Interviewer: The target is an ArsR family transcriptional regulator from Thermoprotei, possibly just one domain: MRVLGKVERLRILALLRRRPMYVSEIARMLGMPYPLVHLHLKAMERVGLVESRYEMVTGARPHVRRYYRARDFRIVITPDLIARLAGGEGGEG

The starting antibody Fv, numbered sequentially along each chain, is: VH: EVQLVESGGGLVQPGRSLTLSCGASGFTFSDYDMHWVRQAPGKGLEWVSGIVGSSRDTGYADSVKGRFIISRDNAKNSLYLHMRSLTAEDTALYYCAKEFSHDSDEDDSDAYWGQGTLVTVSS VL: QSVLTQPPSVSAAPGQKVAISCSGSTSKTGDQIFSWYQQFPGTAPKLLLYDDDLRASGIPDRFSGSKSGTSATLGITGLQTGDEAVYFCSTWDANLGRWLFGGGTKLTVL

In silico complex, binder last:
């Protein structure tokens, strides 16, 4: 739950609801620095909200590209959960 | 082939201004964050400034904030660093650097940084 | 200004291995993404590793990266005289909103 306490992460998830995206696409669409978007994605991946994949891009210049997709998740908000979040310490501020 | 070519360096007196340019080719310039990184003689690397591909966000090191302005012209594939109120502490080789894409392992590893343009601030 | 801490130098004989450490940021250690650069004298830095442990194009697998709690580590095995260079780590510091670089480690191959 603390992972979802950052508005940037919710914006990233909203984009990934439409389709899987590369980190560079997300950064471009949100006007955010690439490394900041990447840090958010790694934090969300650590808790199972998104997952990364590598794709071989073929053609004149073959290369490997990393992309992210939203995992299917559901979070139930209860008074007990709110109390735990209010008393807890998040990994990212 | 990715290329980054810096220009505009030179010898300037303290307190003066200078504009550095970086011409980019071989990649879709507007897709990438771009940076200026400097290296004083015999010293390590210092990040100076960065700008996102859309030009909507910029960042500066504390040592240059308020004196330097980063900008880009995506139509001309060009990155700029406008430097004002220069001091001897700004003397360094200034590199133009492309944000490497964590999305890809493209054949452009040698072109993540230009060769640099030397700025010497001396009276 | 905050910088990443690296040993100023390391050395080993050809064929041996070395590890170069990198630590010291205002961000929590588990949330940082490290890159490593190689710089030969008179040349620009070259990307060696990104995303903590992924090799840039053309980098042999004797270069490896790892991250543990409070630090990142560059490992080099099968040392060659051509590996003699300065190695820099870097990370994005989300609290400062900027890139940090280490002071560099000079590798001497006997």
């Amino acid at each position: 739950m603390r992972v979802l306490g950052k508005v940037e992460r919710l914006r990233i998830l909203a984009l990934l609801r439409r389709r899987p995206m590369y980190v560079s696409e997300i950064a471009r669409m949100l006007g955010m620095p690439y490394p900041l978007v990447h840090l958010h994605l790694k934090a969300m991946e650590r808790v199972g909200l998104v997952e990364s994949r590598y794709e071989m891009v073929t053609g004149a210049r073959p290369h490997v590209r990393r992309y992210y997709r939203a995992r299917d998740f559901r979070i139930v908000i209860t008074p007990d959960l709110i109390a735990r979040l209010a008393g807890g310490e998040g990994g990212e501020g | 082939e990715v290329q980054l070519v810096e220009s505009g360096g030179g010898l300037v007196q303290p307190g003066r201004s200078l504009t550095l340019s970086c011409g980019a080719s071989g990649f879709t310039f507007s897709d990438y964050d771009m940076h200026w990184v400097r290296q004083a003689p015999g010293k390590g690397l210092e990040w100076v400034s960065g700008i996102v591909g859309s030009s909507r966000d910029t960042g500066y090191a504390d040592s240059v904030k308020g004196r330097f302005i980063i900008s880009r012209d995506n139509a001309k594939n060009s990155l700029y660093l406008h430097m004002r109120s220069l001091t001897a502490e700004d003397t360094a080789l200034y590199y133009c650097a492309k944000e490497f894409s964590h999305d890809s392992d493209e054949d452009d590893s040698d072109a993540y940084w230009g060769q640099g343009t030397l700025v010497t601030v001396s009276s | 200004q905050s910088v990443l801490t690296q040993p100023p130098s390391v050395s080993a004989a050809p064929g041996q291995k070395v590890a170069i450490s990198c630590s010291g940021s205002t961000s929590k250690t588990g949330d940082q993404i490290f890159s490593w650069y190689q710089q030969f004298p008179g040349t620009a830095p070259k990307l060696l590793l990104y995303d903590d442990d992924l090799r840039a194009s053309g980098i042999p697998d004797r270069f490896s990266g790892s991250k543990s709690g409070t630090s990142a580590t560059l490992g080099i095995t099968g040392l060659q005289t051509g590996d003699e260079a300065v190695y820099f780590c870097s990370t994005w510091d989300a609290n400062l909103g900027r890139w940090l670089f280490g002071g560099g480690t000079k590798l001497t191959v006997l």

Designer: All structures and binding effects here are model predictions, and experiments might show otherwise.

Interviewer: The first replacement is H:Glu106Tyr, in heavy-chain loop CDR-H3, where the glutamate grazes the target's His63. Is affinity predicted to rise or fall?

Designer: It rises, making this the current lead. The tyrosine lies against the target's Arg61, probably because an aromatic ring suits arginine's flat end. H:Asp105 also gains a hydrogen bond to the target's Val64 backbone, though some contacts elsewhere lapse.

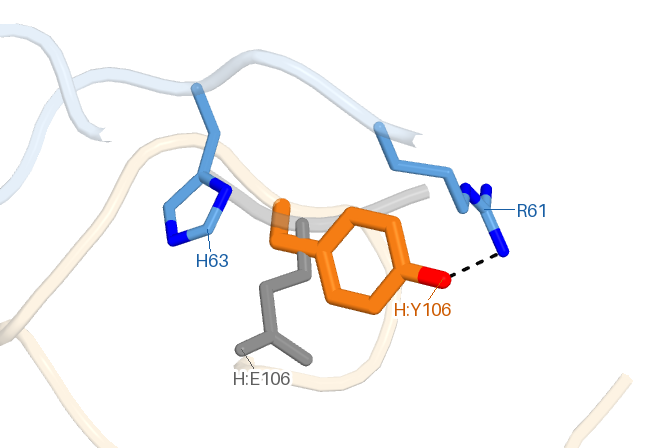
H:Glu106Tyr near Arg61 and His63, with the old side chain gray, the new one orange and target residues blue. The close-ups each come from a single predicted structure, whose polar contacts are dashed; some don't hold up in repeat predictions, and the text doesn't count them.

Interviewer: In CDR-H2, H:Asp57 only brushes Gly31 and Pro33. Should I expect H:Asp57Tyr to boost binding?

Designer: Yes, a boost is predicted, and it joins the current lead. The ring rests on Pro33, whose nonpolar surface likely suits it better than a charge.

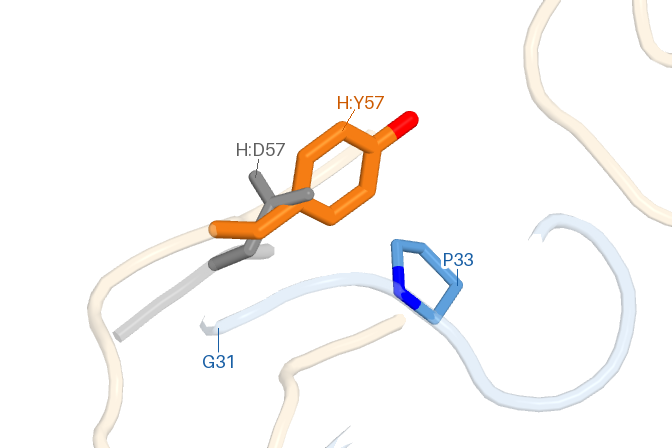
H:Asp57Tyr with Gly31 and Pro33.

Interviewer: H:Asp103 touches Tyr22 and hydrogen-bonds to the Ser24 side chain and the backbones of Val23, Ser24 and Arg66. Is H:Asp103Phe a predicted gain, loss or neutral?

Designer: A large loss. The binder shifts, and phenylalanine merely skims Tyr34. The site seems to need a small hydrogen-bond acceptor, which this ring cannot imitate.

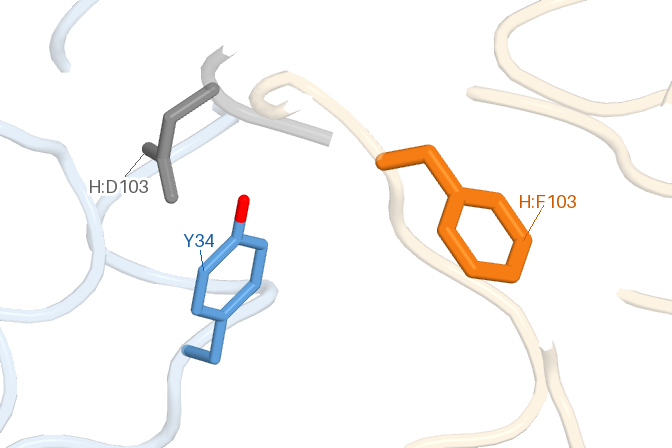
H:Asp103Phe near Tyr34, with the old binder laid onto the new pose.

Interviewer: H:Tyr106 contacts Arg61 and His63, while L:Ile33, in light-chain loop CDR-L1, contacts His38, Leu39 and Lys42. Is modelled binding better with H:Tyr106Asn plus L:Ile33Lys?

Designer: No, much worse, and no reliable binding arrangement emerges. Losing the ring could hurt, as could placing lysine beside Lys42, but their effects cannot be separated.

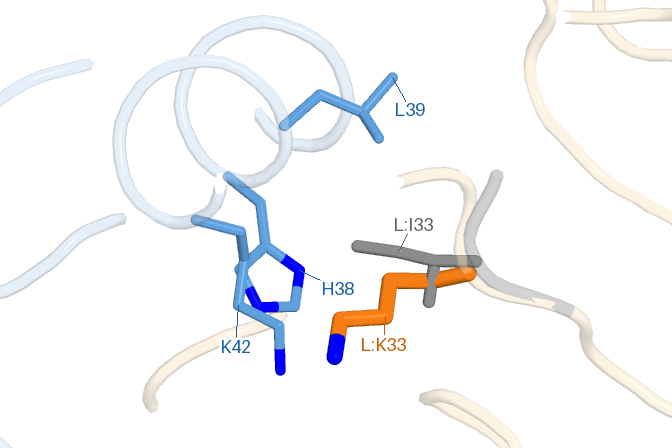
L:Ile33Lys with His38, Leu39 and Lys42, the variant laid onto the earlier design's pose.

Interviewer: H:Arg56 touches Gly31 and sits near the like-charged Arg11; H:Asp107 has no lasting contact. Is the H:Arg56Trp, H:Asp107Tyr variant a stronger binder in the prediction?

Designer: No, it's far weaker. Neither ring settles on the target. Any relief of charge repulsion is apparently outweighed, though the contacts don't explain so large a drop.

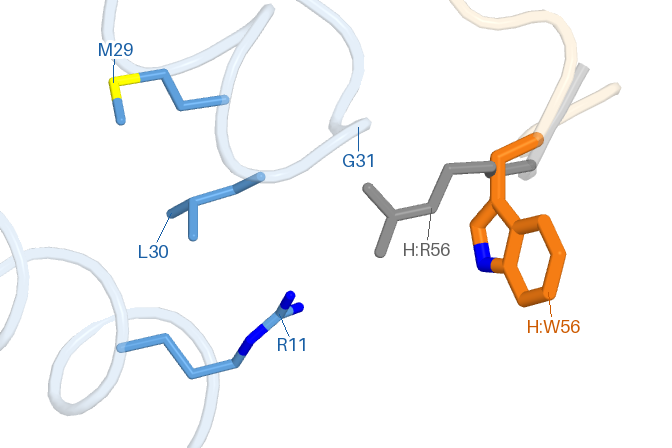
H:Arg56Trp with Arg11, Met29, Leu30 and Gly31.

Interviewer: H:Val52, in CDR-H2, rests against Pro33. Does H:Val52Ala lose or gain predicted affinity against the current lead?

Designer: It loses a great deal. Alanine keeps no dependable contact, presumably being too short to reach the proline.

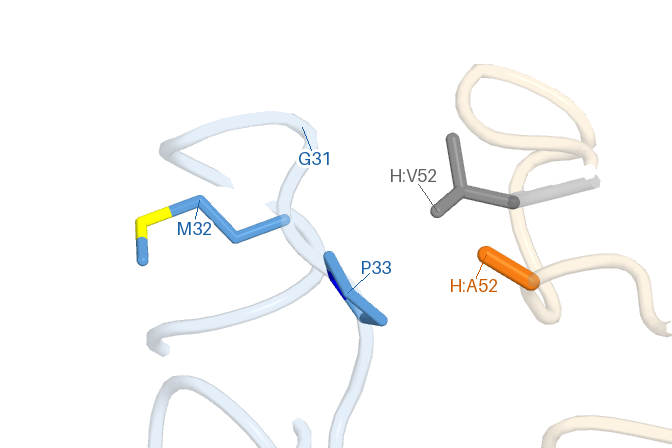
H:Val52Ala with Gly31, Met32 and Pro33.

Interviewer: L:Trp99, in CDR-L3, lies against Pro35. Should I expect a boost from L:Trp99Ile?

Designer: No, expect little change, so tryptophan stays. Isoleucine lets go of Pro35, while H:Arg56 gains a hydrogen bond to the Met29 backbone. The proline contact looks dispensable here.

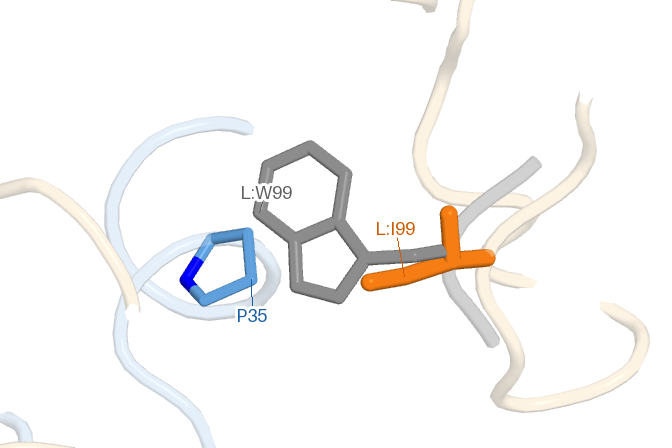
L:Trp99Ile beside Pro35.

Interviewer: H:Val52 and H:Tyr57 both touch Pro33. How would you label the predicted effect of H:Val52Thr with H:Tyr57Ser?

Designer: A loss. Threonine, shaped like valine, keeps its contact, but serine hardly reaches Gly31 or Pro33. Less nonpolar cover on the proline is a plausible cause, and either replacement could contribute.

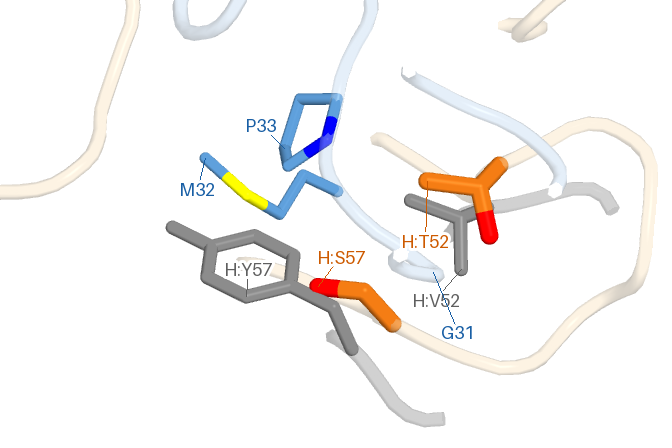
H:Val52Thr and H:Tyr57Ser with Gly31, Met32 and Pro33.

Interviewer: H:Phe100 in CDR-H3 grazes Tyr34, and L:Ala94 in CDR-L3 grazes Leu36 and Leu39. Is predicted binding better with H:Phe100Leu and L:Ala94Leu?

Designer: Yes, better, and both enter the current lead. H:Leu100 settles against Tyr34, and L:Leu94 reaches Lys6, Leu36, Leu39 and His40. L:Asn95 gains a hydrogen bond to Lys6, while L:Trp99 leaves Pro35. Snugger nonpolar packing probably helps, but neither leucine can take sole credit.

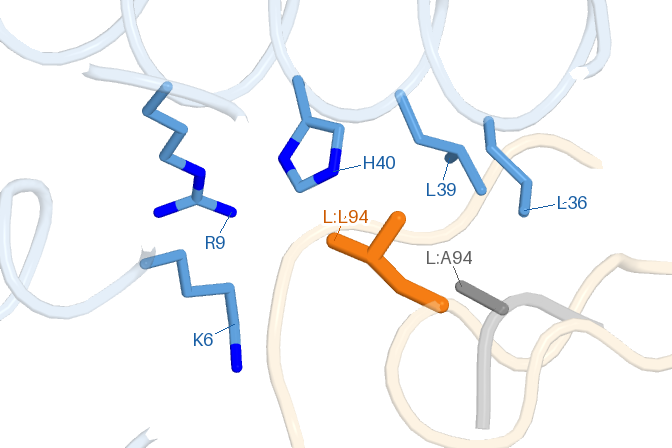
L:Ala94Leu with Lys6, Arg9, Leu36, Leu39 and His40.

Interviewer: H:Ser101 hydrogen-bonds to Ser24, and L:Asp31 touches Ala43 and forms a salt bridge with Arg46. Do H:Ser101Leu and L:Asp31Gln make a stronger predicted binder?

Designer: No, a weaker one. The new leucine meets Tyr34 while H:Leu100 loses it, and neutral glutamine only brushes Leu39, Arg46 and Gly93. The missing hydrogen bond and charge pair may both matter.

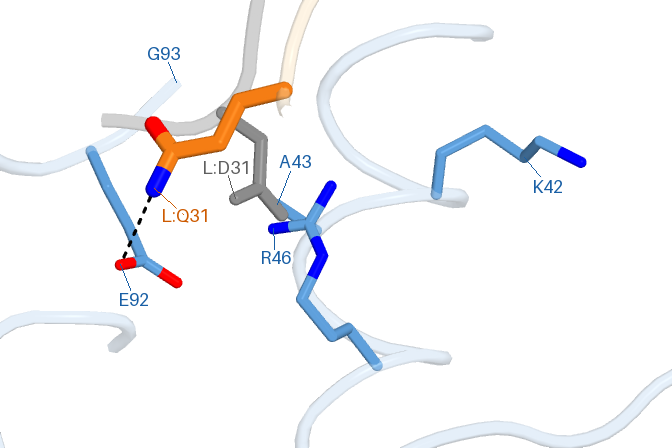
L:Asp31Gln with Lys42, Ala43, Arg46, Glu92 and Gly93.

Interviewer: H:Tyr106 now hydrogen-bonds to Arg61 and lies against it and His63. Does H:Tyr106Arg, with H:Ser101Asp at the Ser24 contact, lose or gain computed affinity?

Designer: It loses affinity. Arginine keeps His63 but brings positive charge near Arg61. The new aspartate leans on Tyr34, and both it and H:Asp103 lack the earlier bond to the Ser24 side chain. Either disturbance could be responsible.

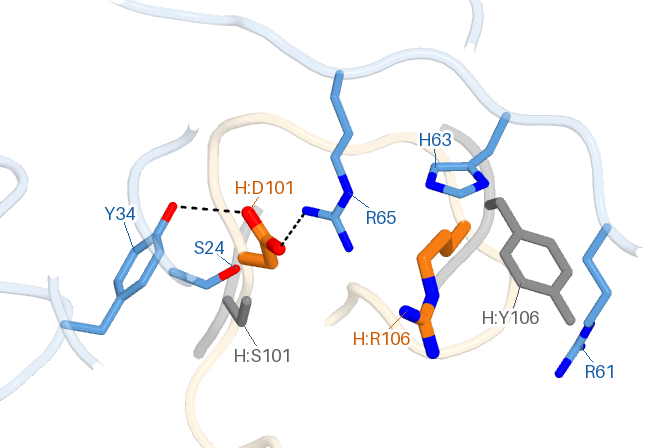
H:Tyr106Arg and H:Ser101Asp with Ser24, Tyr34, Arg61, His63 and Arg65.

Interviewer: H:His102 makes a backbone hydrogen bond with Tyr34, next to H:Ser101's bond to Ser24. Should I expect H:Ser101Asp with H:His102Thr to boost binding?

Designer: No, expect a steep decline. Threonine keeps the backbone bond and adds another to Tyr34, but aspartate only skims Ser24, Arg28 and Tyr34. H:Ser104 also loses Arg65, and H:Tyr106 its bond to Arg61, suggesting a less well seated loop.

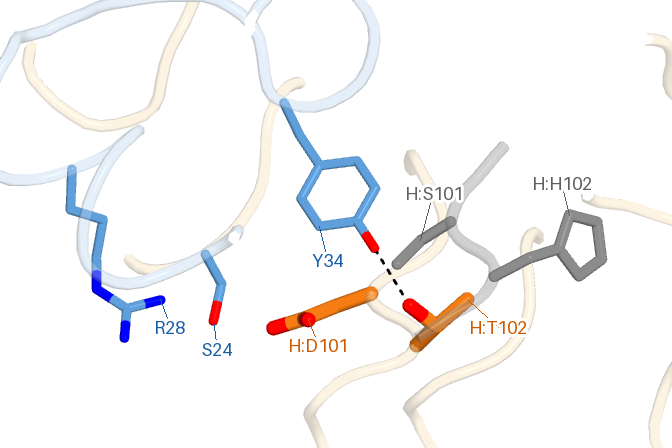
H:Ser101Asp and H:His102Thr with Ser24, Arg28 and Tyr34.

Interviewer: And H:His102Thr alone, at that Tyr34 contact: predicted gain, loss or neutral?

Designer: A loss, though smaller than the pair's, implying that H:Ser101Asp adds harm there. The extra bond to Tyr34 appears again, but H:Val52 loses Met32 and H:Tyr106 loses His63. An added hydrogen bond need not improve the overall fit.

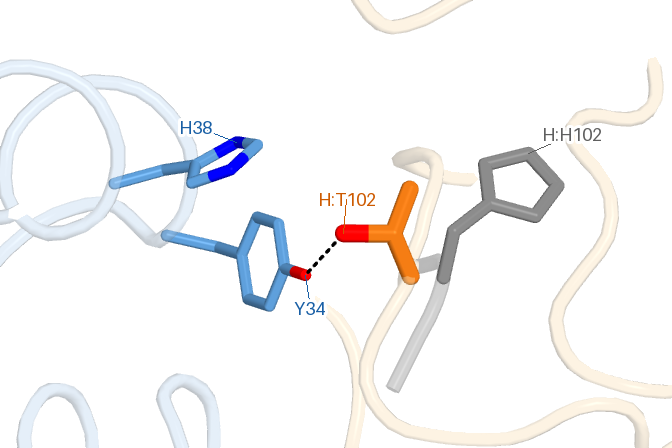
H:His102Thr with Tyr34 and His38.

Interviewer: Is modelled binding better if H:His102Thr, by Tyr34, comes with H:Tyr106Arg, by Arg61 and His63?

Designer: No, worse than the current lead. Threonine also reaches His38, but arginine again faces Arg61, and contacts with Met32 and Arg65 lapse, as does H:Leu100's with Tyr34. Threonine alone already hurts, so arginine's share is unclear.

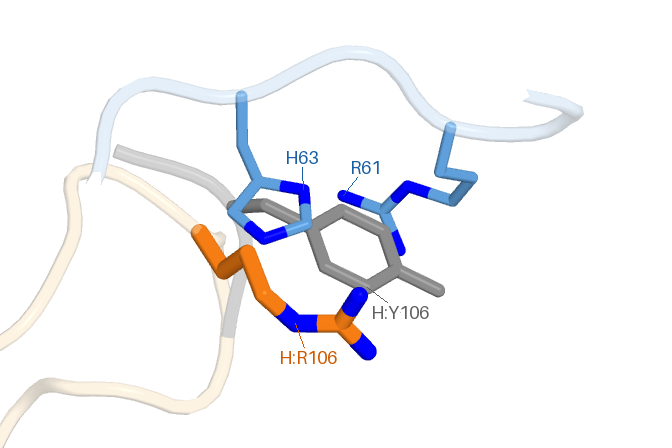
H:Tyr106Arg with Arg61 and His63.

Interviewer: H:Val52 now touches Met32 as well as Pro33. Is H:Val52Ile predicted to be a stronger binder?

Designer: No, it binds about as well, and valine stays. Isoleucine holds Pro33 and swaps Met32 for Gly31. A branched side chain seems sufficient to reach the proline, with nothing gained from extra length.

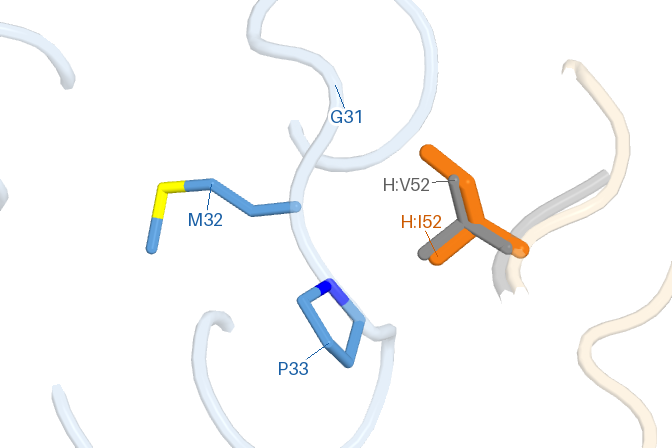
H:Val52Ile with Gly31, Met32 and Pro33.

Interviewer: L:Trp99 has no persistent contact in the current lead. Does L:Trp99Tyr lose or gain predicted affinity?

Designer: Neither, so it isn't kept. Tyrosine reaches Pro35 and L:Trp92 gains Pro33 and Leu39, but L:Leu94 loses Lys6, Leu36 and Leu39. These shifts may cancel out.

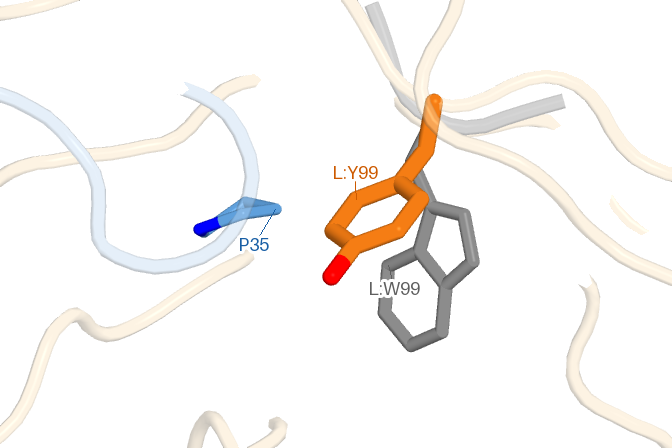
L:Trp99Tyr beside Pro35.

Interviewer: Which design comes out best overall?

Designer: The one carrying H:Asp57Tyr, H:Phe100Leu, H:Glu106Tyr and L:Ala94Leu. It is predicted to bind far better than the start, with a confidently modelled interface: VH: EVQLVESGGGLVQPGRSLTLSCGASGFTFSDYDMHWVRQAPGKGLEWVSGIVGSSRYTGYADSVKGRFIISRDNAKNSLYLHMRSLTAEDTALYYCAKELSHDSDYDDSDAYWGQGTLVTVSS VL: QSVLTQPPSVSAAPGQKVAISCSGSTSKTGDQIFSWYQQFPGTAPKLLLYDDDLRASGIPDRFSGSKSGTSATLGITGLQTGDEAVYFCSTWDLNLGRWLFGGGTKLTVL

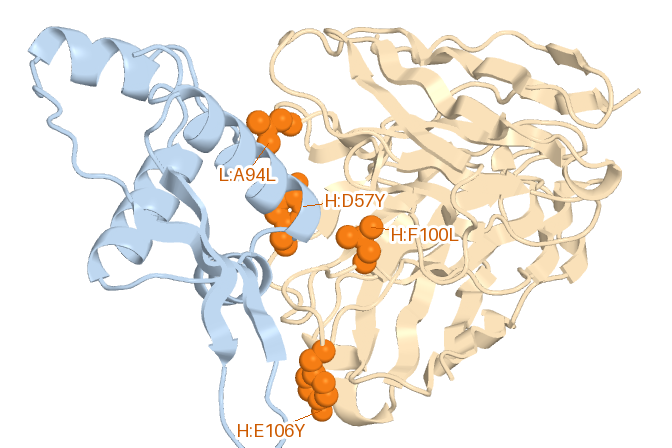
The whole final complex, with the target pale blue, the binder pale orange and side chains differing from the start as orange spheres.

Interviewer: What does this target want from a binder?

Designer: The predictions favor precise polar contacts flanked by nonpolar packing. Around Ser24, they favor aspartate at H:103 and serine at H:101. They also favor histidine over threonine at H:102, and tyrosine at H:106 against Arg61.

For Pro33, they prefer valine or isoleucine at H:52 and tyrosine at H:57. The leucines at H:100 and L:94 help as a pair, covering Tyr34 and the Leu36–Leu39 patch. L:99 tolerates isoleucine or tyrosine.

The clearest things to avoid are a bulky ring at H:103 and alanine at H:52. On less certain evidence from combined replacements, they favor keeping H:Arg56, H:Asp107, L:Ile33 and the L:Asp31 salt bridge, and avoiding new positive charges beside Lys42 or Arg61.